A phenylalanine on a helix of this target, a bacterial KTSC domain-containing protein, stood out in the starting complex, with leucines and a tyrosine from the 65-residue minibinder gathered around it. Nearby lay several glutamates and a stretch of sheet bearing more aromatic side chains.

Target sequence: MLLKRVVQLDDNGVEDVIEAIYDSSNLLKTTYLPKQQILYIYFKKGVVYSYYNVDKAVYTEFETAESQGTYHNKNFKNNNKYPYSKEFKMLNFEIQNINEEIEEALKNKLSQSNNG

Starting binder: QLPRSYLDELRASFERFADRYRRAPSSEAKGRVAHAMIIRARELKRQGNEDAVRVFEEVFRELEQ

Structure prediction before any mutation:
């Protein structure tokens, strides 16, 4: 489930980077480059994969899916339409910083409910 | 400020990226490696890790040689 997204625009006001964090059993965040059609997926164990040829409509379906993990496994994994690479593995501090950001986003959603 | 041991590990990781860049067989393939390096550096900067960003800049400067 999408928790938070941030869009960075280029100098001409065109979407340059879309970053999003998720409440998911499998992944932490994504960075999507609309102009390059590259989707970077940051998995919970710290490995980051890139998927190529991911147009904006497909990215939007992924971002809004009920389960990003299921969408990935059904649509990206083992699919020749989307070539991919294992790019790097994050160090523990990088993973921890993202986990803290996710926990803060979850807390903000919970604190907005009525206290009973 | 990151501990020095984490900065050393980051440098090694970025140097592996630089090696992939040098070995890439085309400018398109080099571009893909460069995008991945840039994305990682952006995340480190967003997290406030300016020391790590300086390590990234040092490694990238070497690639332009």
């Amino acid at each position: 489930m999408l928790l938070k997204r941030v869009v960075q625009l280029d100098d001409n006001g065109v979407e340059d980077v879309i970053e999003a964090i998720y409440d998911s059993s499998n992944l932490l965040k994504t960075t999507y480059l609309p102009k390059q059609q590259i989707l970077y997926i940051y998995f919970k164990k710290g490995v980051v994969y890139s998927y190529y040829n991911v147009d904006k409509a497909v990215y939007t379906e992924f971002e809004t899916a009920e389960s990003q993990g299921t969408y990935h496994n059904k649509n990206f994994k083992n699919n020749n339409k989307y070539p991919y690479s294992k790019e790097f593995k994050m160090l523990n501090f990088e993973i921890q910083n993202i986990n803290e950001e996710i926990e803060e986003a979850l807390k903000n959603k919970l604190s907005q409910s009525n206290n009973g | 400020q990151l501990p020095r041991s984490y900065l050393d590990e980051l440098r090694a990781s970025f140097e592996r990226f630089a090696d992939r860049y040098r070995r890439a067989p085309s400018s398109e393939a080099k571009g893909r490696v460069a995008h991945a390096m840039i994305i990682r550096a952006r995340e480190l900067k967003r997290q406030g890790n300016e020391d790590a960003v300086r390590v990234f800049e040092e490694v990238f400067r070497e690639l332009e040689q």

All structures and effects here were computed rather than measured, by predicting each complex and comparing the interfaces. Every replacement was made in the binder, on the best design so far, called the current lead.

## Mutant 1: Phe17 and Arg20

Leucine in place of Phe17 with lysine in place of Arg20 was predicted to reduce affinity relative to the starting design. On the binder's first helix, Phe17 had rested against target Glu87 and Phe88, which leucine only grazed. Lysine kept the salt bridge to Glu87, but its hydrogen bonds went to target Ser85 and the Lys86 backbone instead of the Glu87 backbone. Either change could have been responsible.

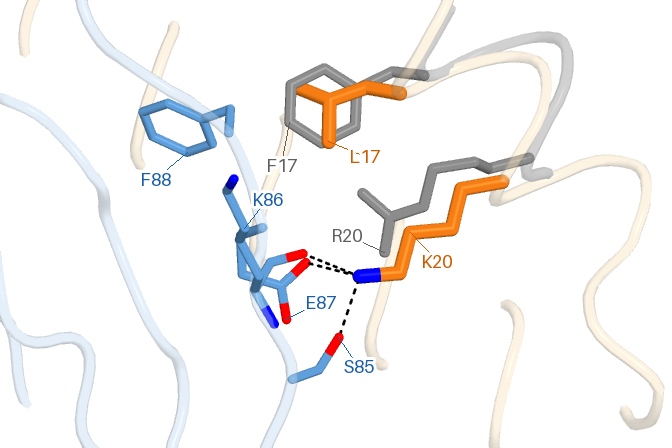
Leucine at 17 and lysine at 20 near target Ser85, Lys86, Glu87 and Phe88, with old side chains gray, new ones orange and target residues blue. In every panel, a dashed line is a polar contact in that particular model; the text counts only contacts that most of the models share.

## Mutant 2: Arg40

Per the model, asparagine in place of Arg40 probably lowered affinity sharply. From the second helix, arginine had lain against target Phe88 and paired with Glu94. With asparagine, the binder could not be placed reliably, suggesting that a short, neutral side chain could not do both jobs.

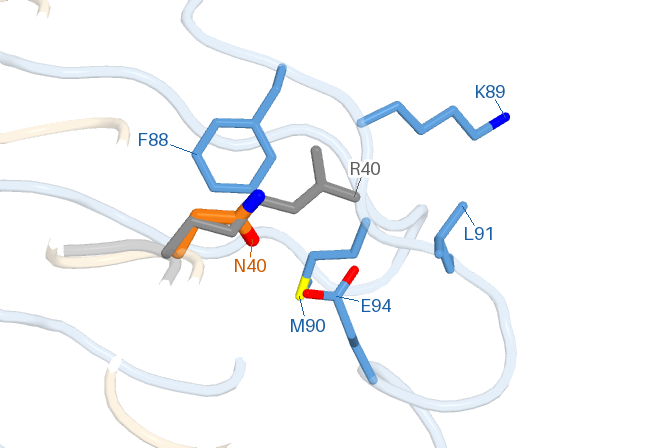
Asparagine in place of Arg40, near target Phe88 and Glu94.

## Mutant 3: Glu9

With glycine in place of Glu9, predicted binding got much worse. The glutamate had leaned on target Leu91, whereas glycine made no lasting contact. Glycine's flexibility may also have destabilized the first helix.

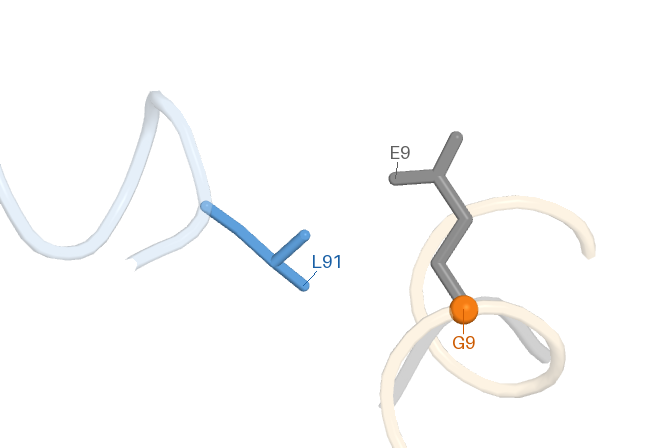
Glycine in place of Glu9, beside target Leu91.

## Mutant 4: Arg42

When the binder took on serine in place of Arg42, its modelled engagement was impaired. Arginine had reached from the second helix to hydrogen-bond with target Gln8 and touch Val17. Serine, presumably too short, kept neither contact.

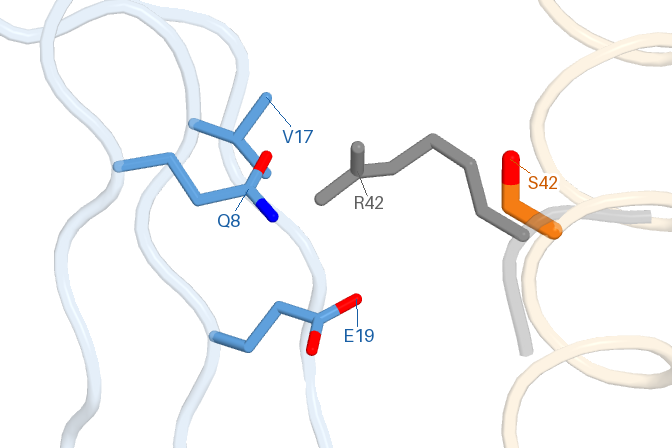
Serine in place of Arg42, with target Gln8, Val17 and Glu19.

## Mutant 5: Glu43

With glutamine in place of Glu43, the binder's grip was expected to hold about steady. This second-helix glutamate had formed a salt bridge with target Lys29 while sitting near the like charges of Glu19 and Glu101. Glutamine hydrogen-bonded to Lys29 and Glu94 instead, so lost attraction and relieved repulsion may have cancelled. It was not kept.

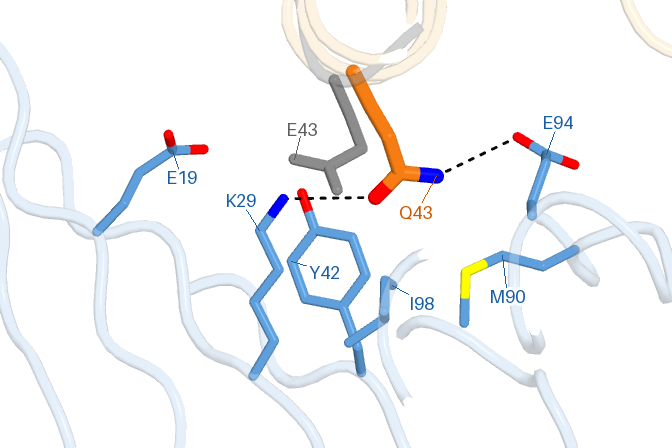
Glutamine in place of Glu43, among target Glu19, Lys29 and Glu94.

## Mutant 6: Leu10 and Glu43

Next to the current lead, the mutant with methionine in place of Leu10 and aspartate in place of Glu43 was predicted to bind about equally well. Methionine covered target Leu91 and Phe93 as leucine had. Aspartate retained the Lys29 salt bridge and added a hydrogen bond to target Tyr42, while binder Leu44 slipped off Phe93. Neither conservative replacement was carried forward.

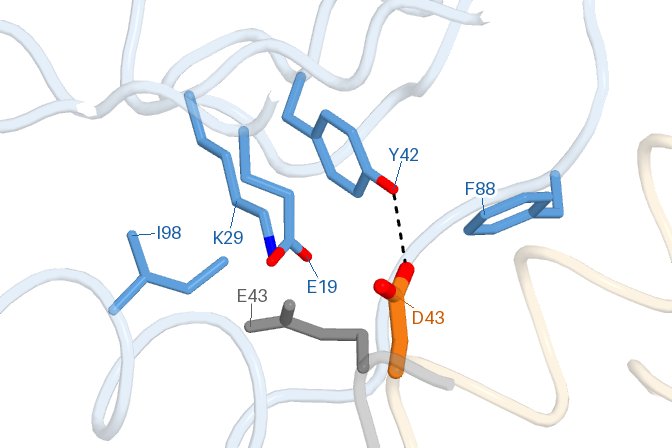
Aspartate in place of Glu43, with target Glu19, Lys29 and Tyr42.

## Mutant 7: Arg32 and Arg40

Glycine in place of Arg32 with serine in place of Arg40 was predicted to reduce affinity greatly. Arg32 had touched target Tyr52, and Arg40 had engaged Phe88 and Glu94. No dependable complex emerged without them. Losing Arg40 may have been enough, judging from mutant 2, though glycine could also have weakened the second helix.

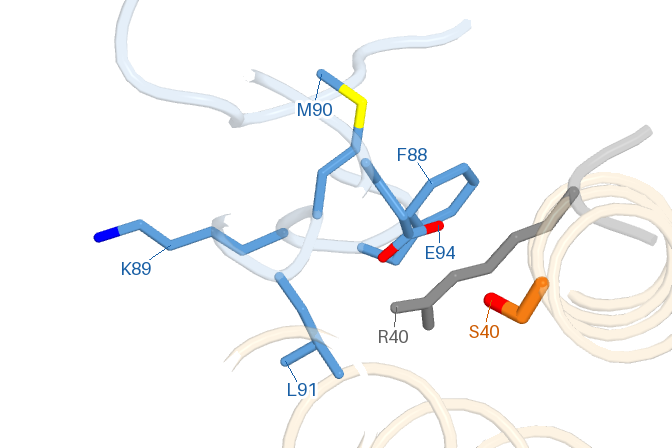
Serine in place of Arg40, laid onto the earlier design's pose near target Phe88 and Glu94.

## Mutant 8: Arg46

According to the model, asparagine in place of Arg46 probably lowered affinity. This second-helix arginine had paired with target Glu101, while asparagine found no steady partner. The salt bridge apparently outweighed any repulsion from nearby target Lys29.

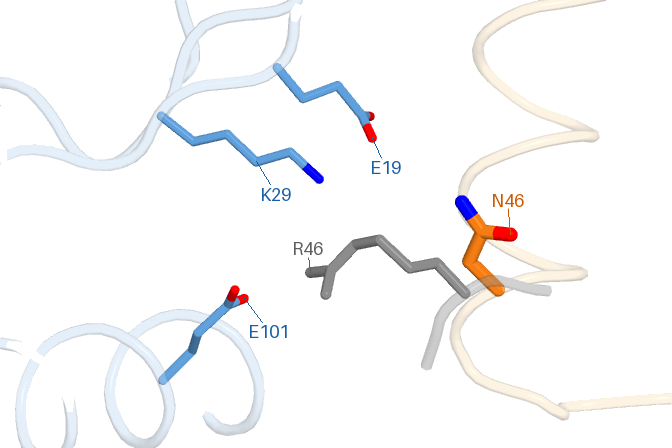
Asparagine in place of Arg46, with target Glu19, Lys29 and Glu101.

## Mutant 9: Leu2 and Arg20

As for phenylalanine in place of Leu2 with lysine in place of Arg20, computed binding got worse. Position 2, in the opening loop, still met target Phe93, but binder Leu10 no longer did. Lysine kept the Glu87 salt bridge without arginine's backbone hydrogen bond. Both mutants containing Lys20 had fallen behind, although neither isolated it.

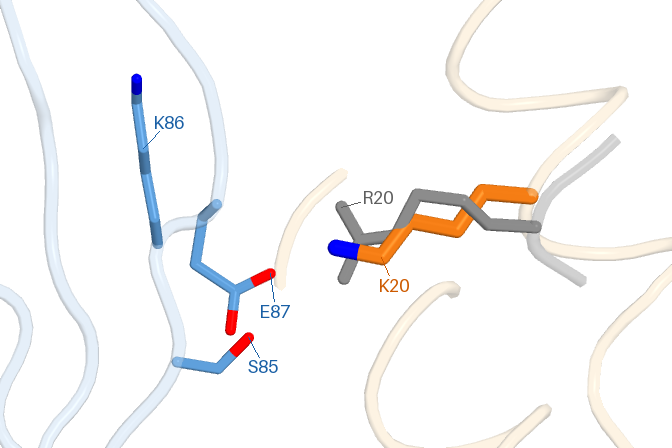
Lysine in place of Arg20, beside target Ser85, Lys86 and Glu87.

## Mutant 10: Tyr6 and Gln47

Once the binder took on threonine in place of Tyr6 and arginine in place of Gln47, its predicted engagement was enhanced. The smaller threonine still touched target Phe93 from the first helix. Arginine, late in the second helix, stayed against target Asn97 and gained a salt bridge to Glu100, while binder Asn49 took over hydrogen bonding to Asn97. The credit could not be divided, and both replacements entered the current lead.

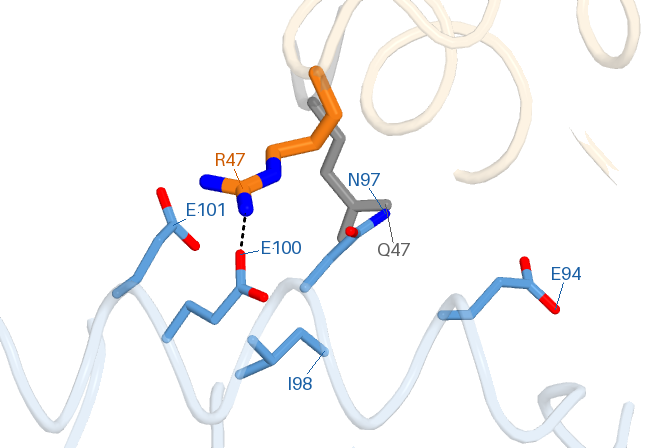
Arginine in place of Gln47, near target Asn97, Glu100 and Glu101.

## Mutant 11: Leu2 and Arg40

With arginine in place of Leu2 and lysine in place of Arg40, the binder's hold was expected to loosen drastically. Leu2 had made a hydrophobic contact with target Phe93, but the mutant had no trustworthy placement to inspect. Lysine may have lacked the flat guanidinium group that suited target Phe88 and Glu94, although the new charge at position 2 clouded that inference.

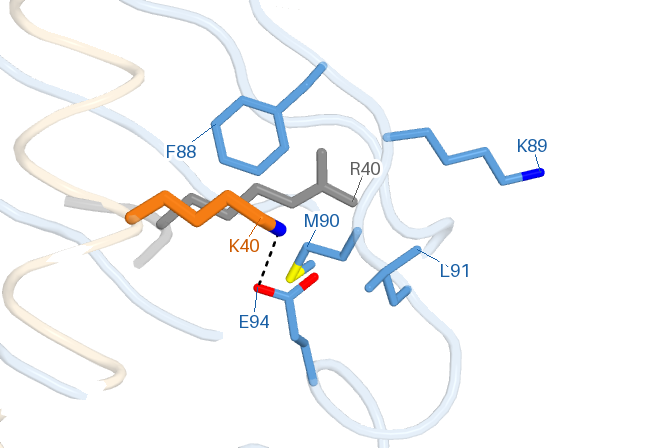
Lysine in place of Arg40, near target Phe88 and Glu94.

## Mutant 12: Glu43

Beside the current lead, the mutant with leucine in place of Glu43 bound worse in the prediction. Leucine nestled against target Tyr42, Met90, Glu94 and Ile98 but gave up the Lys29 salt bridge. Since glutamine and aspartate had been tolerated, Lys29 seemed to need a polar partner, charged or not.

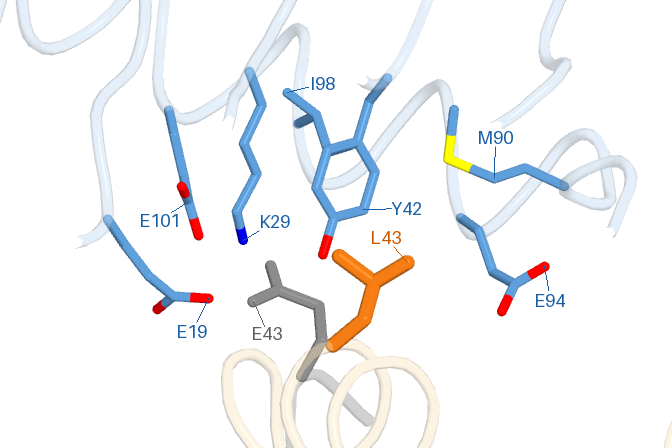
Leucine in place of Glu43, among target Lys29, Tyr42, Met90 and Ile98.

## Mutant 13: Arg20 and Arg40

Glutamate in place of Arg20 with glutamine in place of Arg40 was predicted to cut affinity severely. The arginines had paired with target Glu87 and Glu94, respectively, and without them the binding mode became uncertain. Plausibly, the new glutamate repelled Glu87, compounding the loss of Arg40.

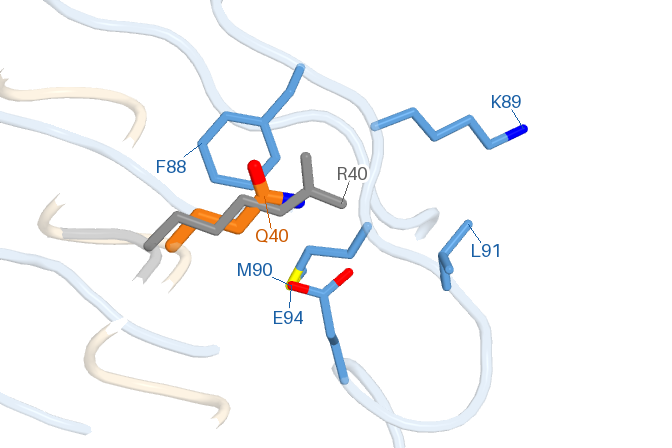
Glutamine in place of Arg40, overlaid on the earlier design's pose near target Phe88 and Glu94.

## Mutant 14: Asn49 and Glu62

Per the model, glutamine in place of Asn49 with serine in place of Glu62 probably boosted affinity. Asn49, in a loop, had touched target Phe93 and hydrogen-bonded to Asn97, yet glutamine only brushed them. Position 62, on the third helix, had no stable target contact before or after. Binder Ile39 regained a contact with target Leu33, but the contacts did not clearly explain the gain. Both replacements were kept.

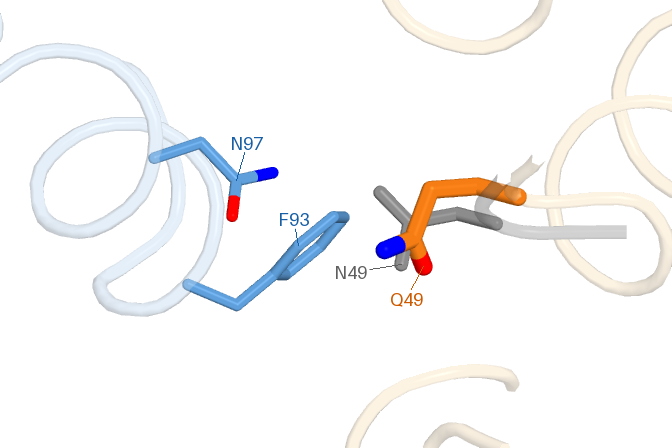
Glutamine in place of Asn49, beside target Phe93 and Asn97.

## Mutant 15: Phe17

When it came to methionine in place of Phe17, predicted binding got better. Methionine lay against target Phe88 as phenylalanine had, and binder Gln49 gained a hydrogen bond to Asn97. A flexible hydrophobic chain may have let the binder settle more comfortably. Met17 joined the current lead.

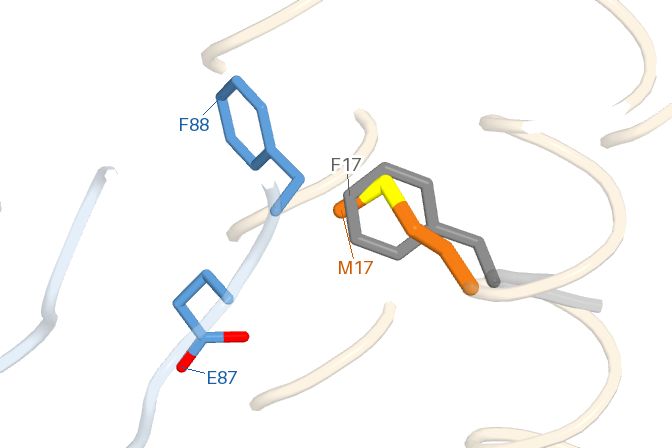
Methionine in place of Phe17, next to target Glu87 and Phe88.

## Mutant 16: Arg47

When the binder took back glutamine in place of Arg47, its modelled engagement was roughly preserved. Glutamine kept the packing and hydrogen bond with target Asn97 but lost the Glu100 salt bridge, which therefore seemed dispensable in this background. The current lead retained arginine.

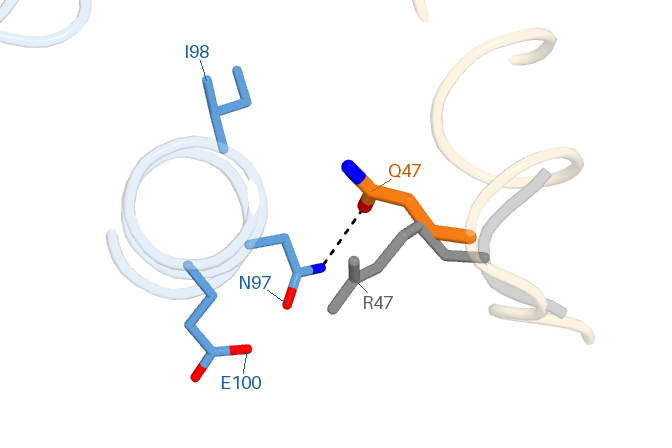
Glutamine in place of Arg47, with target Asn97, Ile98 and Glu100.

## The resulting design

Mutant 15 was the best overall, predicted to bind far better than the start. It carried Thr6, Met17, Arg47, Gln49 and Ser62.

Final binder: QLPRSTLDELRASFERMADRYRRAPSSEAKGRVAHAMIIRARELKRRGQEDAVRVFEEVFRSLEQ

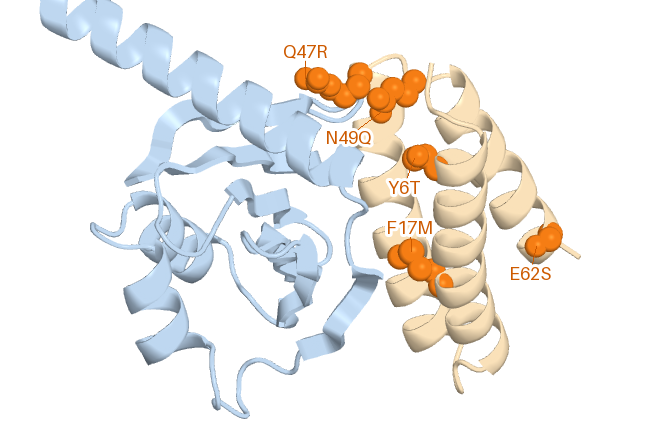
The whole final complex, with the target pale blue, the binder pale orange and side chains that differ from the start as orange spheres.

The predictions favored a binder that met the target's glutamates with long, positive side chains. Arg40, against target Phe88 and Glu94, appeared central, since every mutant lacking it fared far worse. Arginine also beat shorter polar residues at 42 and 46, and looked preferable at 20, though only paired replacements tested that.

They also favored hydrophobic cover for target Leu91 and Phe93, supplied by binder leucines 2, 10 and 44, along with methionine at 17 against Phe88. Position 43 did best with a polar partner for target Lys29, and 47 accepted arginine or glutamine against Asn97. The changes to avoid, by these predictions, were replacing Arg40, shortening Arg42 or Arg46, putting glycine at helical position 9, and trading the polar contact at 43 for extra hydrophobic packing.